Designing a nanobody against CsgE

The nanobody in this study covered a patch of CsgE, a curli assembly and transport component from Salmonella typhi, where strands and loops lie beside a helix. The surface is rich in aromatic side chains, with polar and charged groups among them. All structures and outcomes were computed, with binding judged by a score of the predicted interface and never measured at the bench.

The target sequence was: NEVEVEVPGLLTDHTVSSIGHEFYRAFSDKWESEYTGNLTINERPSARWGSWITITVNQDVIFQTFLFPMKRDFEKTVVFALAQTEEALNRRQIDQTLLSTSDLARDEF

The starting nanobody was: EVQLVESGGGLVQPGGSLRLSCAASGFTFSSPVMSWVRQAPGKGLEWVATIILYLDRTDYVDSVKGRFTISRDNAKKSLYLQMNSLRAEDTAVYYCAKPVFMGGDIIFDYRGQGTLVTVSS

Predicted starting complex, target first:
Amino acid sequence: NEVEVEVPGLLTDHTVSSIGHEFYRAFSDKWESEYTGNLTINERPSARWGSWITITVNQDVIFQTFLFPMKRDFEKTVVFALAQTEEALNRRQIDQTLLSTSDLARDEF
Amino acid sequence: EVQLVESGGGLVQPGGSLRLSCAASGFTFSSPVMSWVRQAPGKGLEWVATIILYLDRTDYVDSVKGRFTISRDNAKKSLYLQMNSLRAEDTAVYYCAKPVFMGGDIIFDYRGQGTLVTVSS
Repeated sequence: NEVEVEVPGLLTDHTVSSIGHEFYRAFSDKWESEYTGNLTINERPSARWGSWITITVNQDVIFQTFLFPMKRDFEKTVVFALAQTEEALNRRQIDQTLLSTSDLARDEF
Repeated sequence: EVQLVESGGGLVQPGGSLRLSCAASGFTFSSPVMSWVRQAPGKGLEWVATIILYLDRTDYVDSVKGRFTISRDNAKKSLYLQMNSLRAEDTAVYYCAKPVFMGGDIIFDYRGQGTLVTVSS
């Protein structure tokens, strides 16, 4: 009678424009990761460079780029974002392990 | 820990050319978006150029369009700024930087000492 809780990671859509929502959908449709935490996709307008897209974990930015409406650029951005987000999550896990080890080494001094 | 090393600056006459380089090790240089910024004596930081590496997209401040070209060599992980037709107003310390969104605006995160460009007769 235990409730089985096996929740895949959450993707939260904080985009505001139609191209931002399209980015979120395309990313979400293709995101296949063992990461179980929450990712948030954020959008901020930029007058010069189109929308600034960030992907965050607990308010830490792990990926960021500009998002342009041109179709060729859009598809490349989604593919690149998927790959780089997975790589950044892997690095984040390694860094947190190293920080924990560094704290122990400091205490041994 | 990331170190950025800018090089290629120097003294040049108006109309001359210089090529700046930025070399980095570590995570920060793998950013998909990189920029050059500059600071003239007694002035604030000015954005110069940006490249989005996986898109072949570049953009420039209006005062340098047609004269400066930003590029990157992915194999060497080096960022470049080719500066042609230099003018006295281009005199500044130049830094490579990563744009980040902070406080409702884009801020440039730079870590190097910069490279001085002096354009003078």

Residues are numbered sequentially along each chain, without an antibody numbering scheme. Initially, the nanobody's CDR2 loop lay against the target's helix and adjacent strand, CDR1 touched target Thr65, Phe66 and Phe80, and CDR3 reached target Arg44, Trp49, Trp52 and Phe66. Each step changed the best design so far.

The first step changed phenylalanine 27 to glutamine, proline 32 to valine and isoleucine 106 to leucine. The modelled interaction was about as strong as before, and the starting design was retained. Val32 still touched target Phe80, and Leu106 still met target Trp49 and Phe66. A new hydrogen bond from Gln27 to target Asp95 brought no evident net benefit.

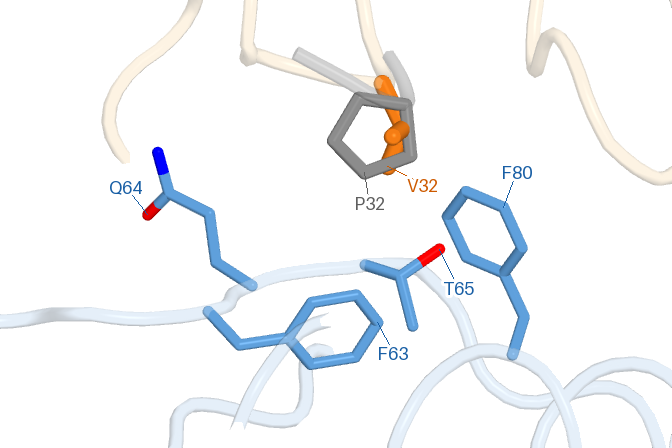
Proline 32 to valine near target Thr65 and Phe80, with the old side chain gray, the new one orange and target residues blue. These views use one predicted model apiece and draw its polar contacts as dashes; the text follows the consensus of the predictions, so the two can differ.

Next came tyrosine 54 to histidine in CDR2 and isoleucine 107 to threonine in CDR3. The pair was predicted to strengthen binding and was kept. His54 preserved the hydrogen bond to target Thr77 but lost the one to Thr65, while neither residue at 107 touched the target steadily. Nearby, nanobody Asp105 gained a hydrogen bond to target Ser46, which may have helped.

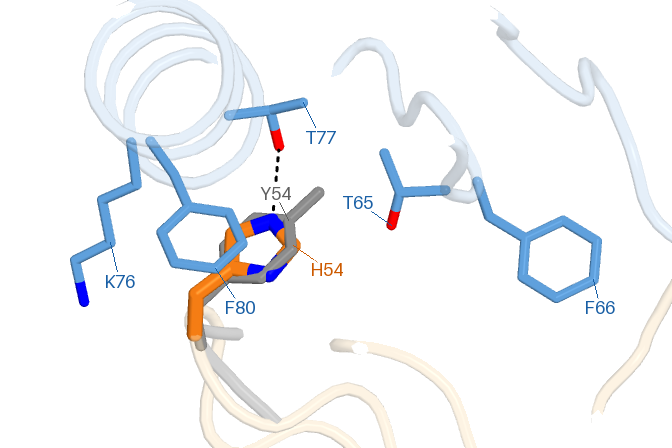
Tyrosine 54 to histidine beside target Thr65, Thr77 and Phe80.

Changing serine 30 to tyrosine, histidine 54 to leucine and leucine 55 to arginine gave a design far inferior by the score. It could not be placed confidently on the target. Leucine cannot reproduce the histidine's hydrogen bond to target Thr77, but the responsible change was not isolated.

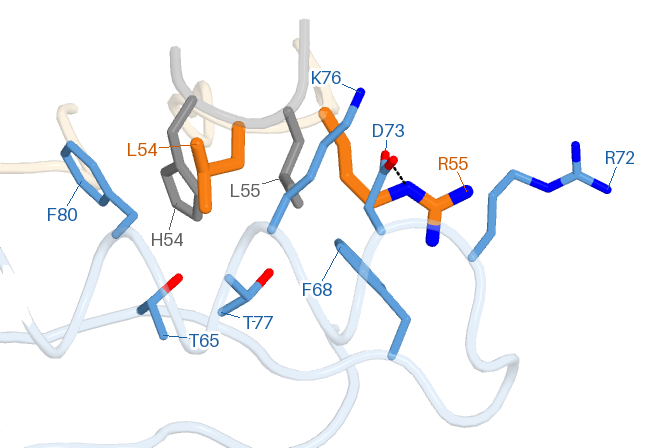
Histidine 54 to leucine and leucine 55 to arginine near target Phe68, Asp73 and Thr77.

With leucine 55 changed to histidine and arginine 57 to lysine, the modelled interaction became much weaker. Again no reliable complex emerged. Both original CDR2 residues had rested on target Phe68, and Arg57 had formed a salt bridge with target Asp73, so retaining a positive charge was apparently not enough to preserve this arrangement.

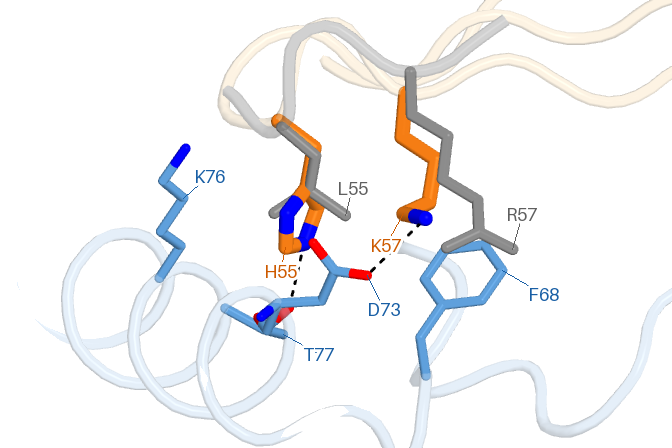
Leucine 55 to histidine and arginine 57 to lysine near target Phe68 and Asp73.

Two CDR3 changes, phenylalanine 101 to valine and phenylalanine 108 to tyrosine, were together predicted to weaken binding. Val101 still reached target Arg44 and Trp52, but Tyr108 lost the contact with target Trp49, and the nanobody shifted. Either the smaller side chain or the added hydroxyl could have disturbed the fit.

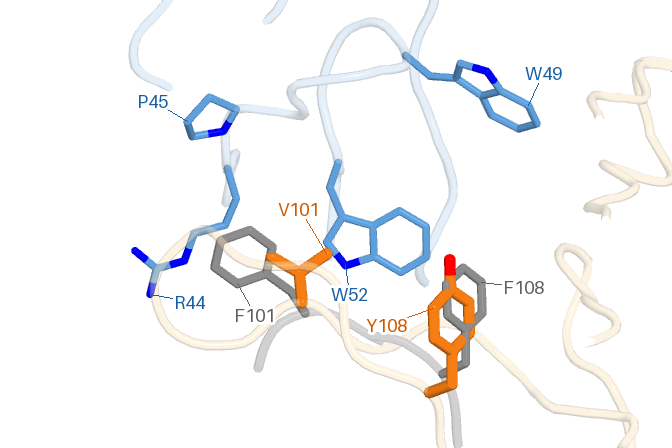
Phenylalanine 101 to valine and phenylalanine 108 to tyrosine near target Arg44, Trp49 and Trp52.

Returning histidine 54 to tyrosine made the modelled interaction stronger, and the change was kept. The longer side chain hydrogen-bonded to both target Thr65 and Thr77, linking strand and helix, and lay against Lys76 and Phe80. The best design so far now differed from the start only by Thr107, which thus appeared useful despite making no steady contact.

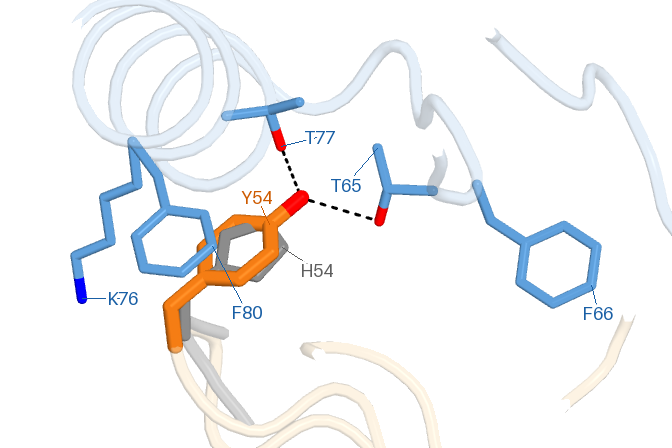
Histidine 54 to tyrosine among target Thr65, Lys76, Thr77 and Phe80.

Tyrosine 54 to histidine was then combined with aspartate 105 to glutamate. The result was far inferior by the score. Hydrogen bonds to target Thr65 and Ser46 disappeared, and the nanobody moved. Glutamate keeps aspartate's charge, but its extra methylene may have misplaced the carboxylate.

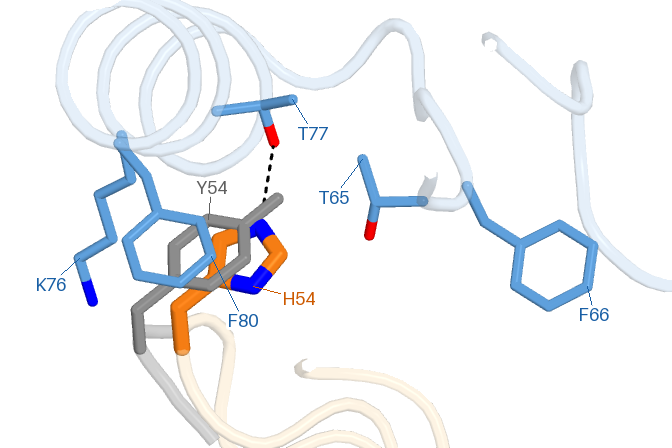
Tyrosine 54 to histidine near target Thr65 and Thr77.

A single change in CDR3, isoleucine 106 to phenylalanine, was predicted to weaken binding greatly. Isoleucine had fitted among target Trp49, Trp52 and Phe66, whereas phenylalanine missed Trp49. Nanobody Asp105 and Phe108 also lost their partners, suggesting that the bulky ring displaced the surrounding loop.

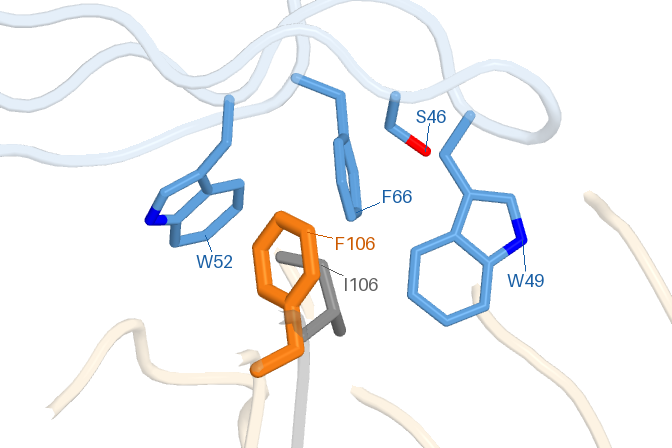
Isoleucine 106 to phenylalanine near target Trp49, Trp52 and Phe66.

When lysine 98 was changed to tryptophan, the modelled interaction became far weaker. This position, at the base of CDR3, lost its contact with the target's terminal Phe109. The nanobody shifted, and its Pro99 left target Trp52 and Phe66, perhaps because the rigid indole was hard to accommodate.

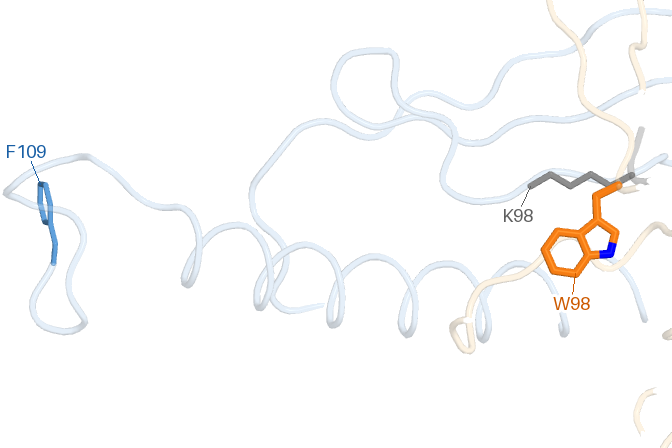
Lysine 98 to tryptophan, with target Phe109.

The following step changed serine 30 to tyrosine, lysine 98 to methionine and phenylalanine 101 to tryptophan. This design was superior by the score, and all three changes were carried forward. Trp101 touched target Pro45 as well as Arg44 and Trp52, and the backbone of nanobody Pro99 gained a hydrogen bond to target Gln64. Tyr30 had no steady partner and Met98 only grazed target Gln64. The broader ring was therefore a plausible contributor, although the three effects were not separated.

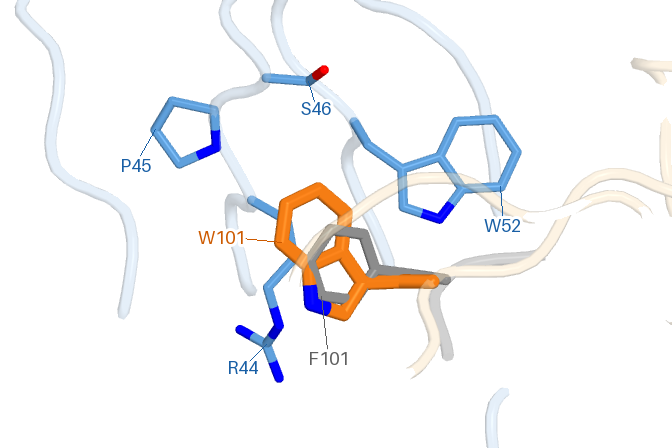
Phenylalanine 101 to tryptophan beside target Arg44, Pro45 and Trp52.

Tyrosine 30 to serine, together with tryptophan 101 to valine, was predicted to weaken binding sharply. Position 30 remained without steady contact. Val101 retained only target Trp52, presumably being too small to cover the same surface as tryptophan.

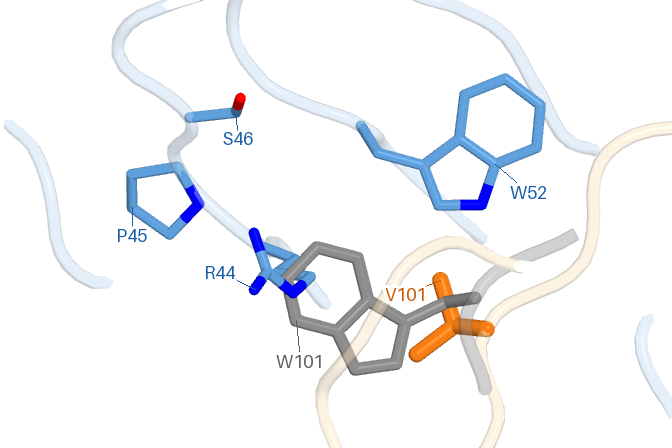
Tryptophan 101 to valine near target Arg44, Pro45 and Trp52.

Pairing tyrosine 54 to histidine with tryptophan 101 to valine made the modelled interaction weaker. His54 lacked the hydrogen bond to target Thr65, and Val101 exchanged target Arg44 and Pro45 for Phe66. New contacts from nanobody Phe27 and Trp47 evidently did not compensate.

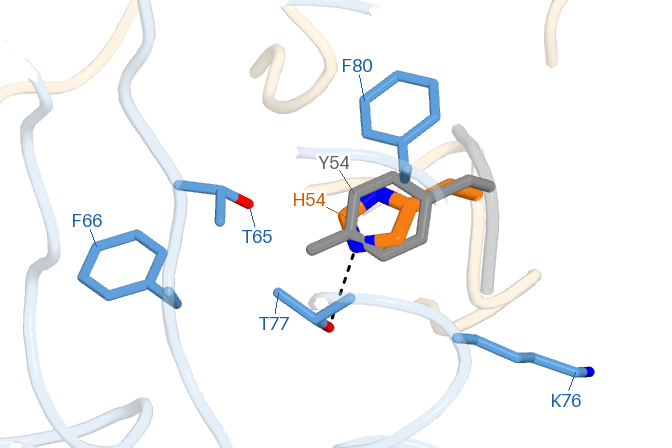
Tyrosine 54 to histidine, with target Thr65, Thr77 and Phe80.

On its own, tyrosine 54 to histidine left predicted binding essentially unchanged, so tyrosine stayed. Histidine still hydrogen-bonded to target Thr77 and touched Phe80. Tyrosine's earlier advantage therefore seemed to depend on the rest of the nanobody.

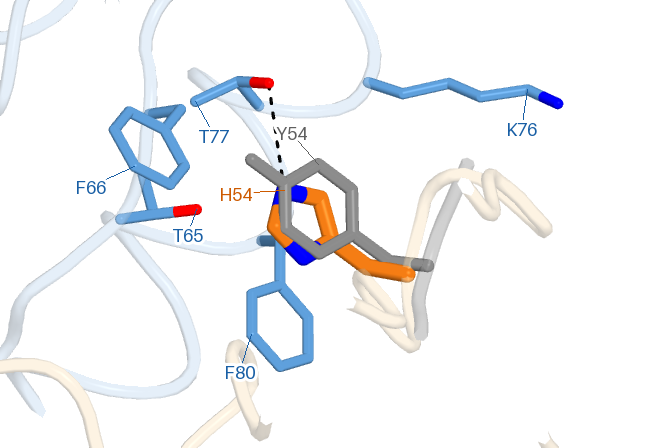
Tyrosine 54 to histidine beside target Lys76, Thr77 and Phe80.

Tryptophan 101 to valine, also made alone, was far inferior by the score. Contacts with target Arg44 and Pro45 vanished, and nanobody Asp105, Ile106 and Phe108 each lost a partner. The large ring probably helped to seat CDR3 as a whole. The contacts did not explain why the penalty had been milder alongside His54.

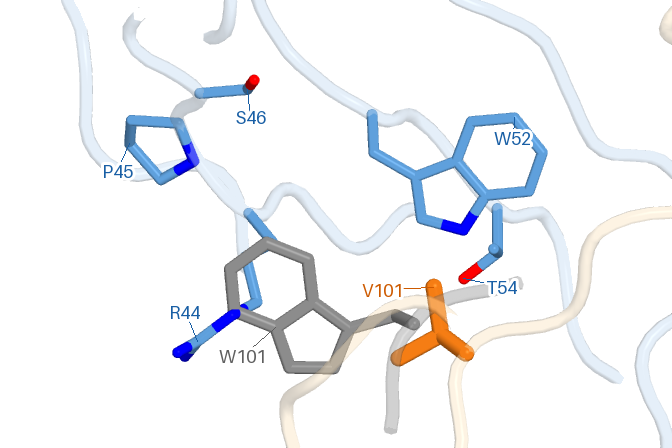
Tryptophan 101 to valine, with target Arg44, Pro45, Ser46 and Trp52.

Another step changed serine 31 to leucine, tryptophan 101 to tyrosine and aspartate 105 to glutamate. The modelled interaction grew much weaker. Each position gave something up: Leu31 the hydrogen bond to target Gln64, Tyr101 the contact with target Pro45, and Glu105 the hydrogen bond to target Ser46.

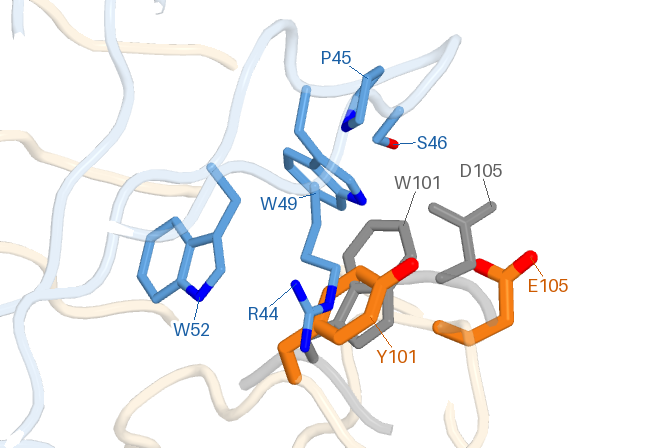
Tryptophan 101 to tyrosine and aspartate 105 to glutamate near target Pro45, Ser46 and Trp52.

Changing tyrosine 30 to serine, serine 31 to leucine and phenylalanine 108 to tyrosine was predicted to weaken binding severely. The nanobody shifted, and Leu31, lacking a hydroxyl, lost the bond to target Gln64. Tyr108 again failed to hold target Trp49, hinting that a nonpolar ring suited this spot better.

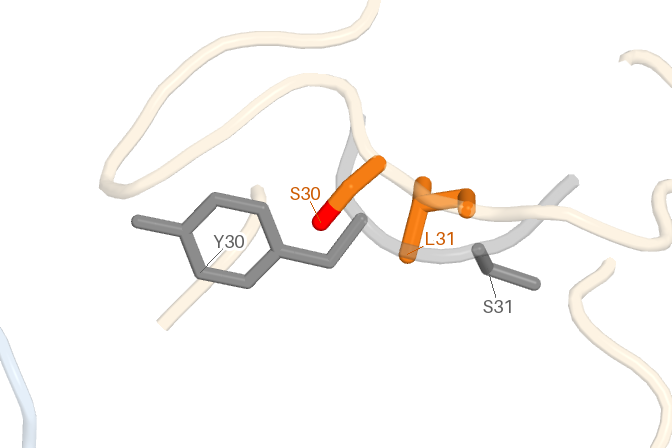
Tyrosine 30 to serine and serine 31 to leucine, with the old nanobody laid onto the new pose and no target residue close enough to draw.

Methionine 98 to lysine with isoleucine 106 to valine produced a design far inferior by the score. Valine, one carbon smaller, kept target Trp52 but lost Trp49 and Phe66 as the nanobody moved, while Lys98 only brushed target Phe109. Poorer filling of the aromatic cluster may have contributed.

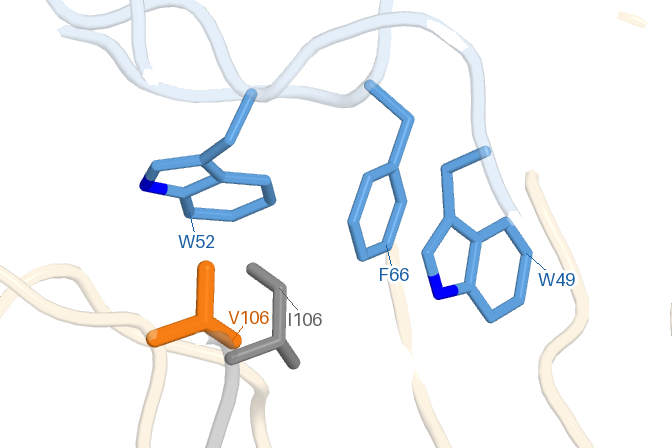
Isoleucine 106 to valine near target Trp49, Trp52 and Phe66.

With serine 31 changed to tyrosine and tyrosine 54 to isoleucine, the modelled interaction became far weaker. No dependable placement was found. Isoleucine offers neither a ring nor a polar group for target Thr65 and Thr77, though added bulk at nanobody position 31 could also have mattered.

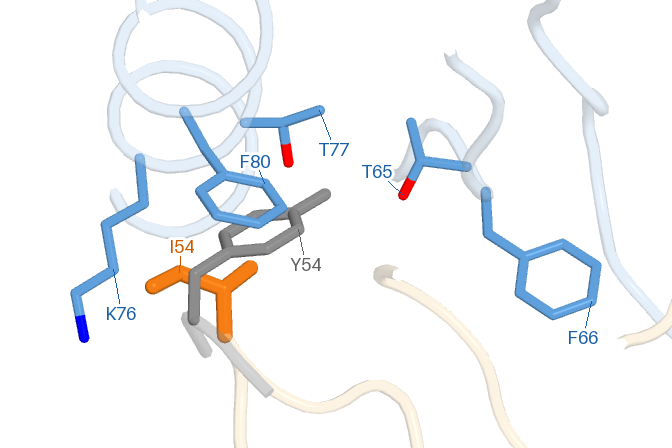
Tyrosine 54 to isoleucine near target Thr65, Thr77 and Phe80.

The best design overall carried serine 30 to tyrosine, lysine 98 to methionine, phenylalanine 101 to tryptophan and isoleucine 107 to threonine. It was far superior to the start by the score, and its interface was predicted with confidence.

Its sequence was: EVQLVESGGGLVQPGGSLRLSCAASGFTFYSPVMSWVRQAPGKGLEWVATIILYLDRTDYVDSVKGRFTISRDNAKKSLYLQMNSLRAEDTAVYYCAMPVWMGGDITFDYRGQGTLVTVSS

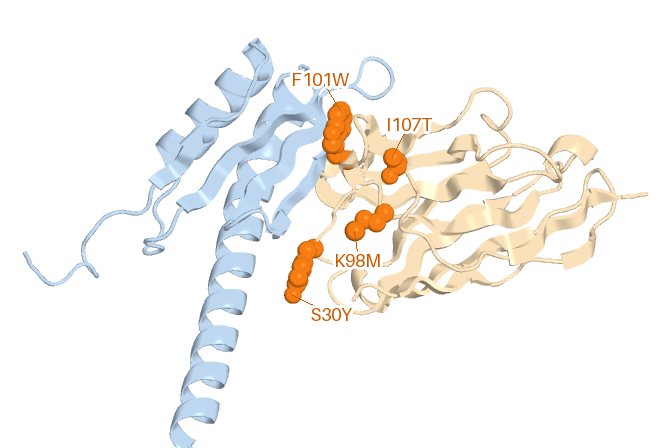
The final complex, with the target pale blue, the nanobody pale orange and side chains that differ from the start as orange spheres.

Against CsgE, the predictions favored closely fitted hydrophobic side chains in CDR3: tryptophan at 101 over target Arg44, Pro45 and Trp52, isoleucine at 106 among target Trp49, Trp52 and Phe66, and phenylalanine at 108 against target Trp49. Threonine at 107 seemed to help indirectly. In CDR2 they favored a hydrogen-bonding ring at 54, with tyrosine matching or exceeding histidine, leucine at 55 against target Phe68, and arginine at 57 opposite target Asp73. Short polar residues, Ser31 and Asp105, supplied hydrogen bonds to target Gln64 and Ser46.

The clearest choices to avoid, by prediction, were valine at 101, phenylalanine at 106 and tryptophan at 98. Aliphatic residues at 54, replacements at 55 and 57, larger residues at 31, glutamate at 105, valine at 106 and tyrosine at 108 were also disfavored, but were tested only alongside other changes.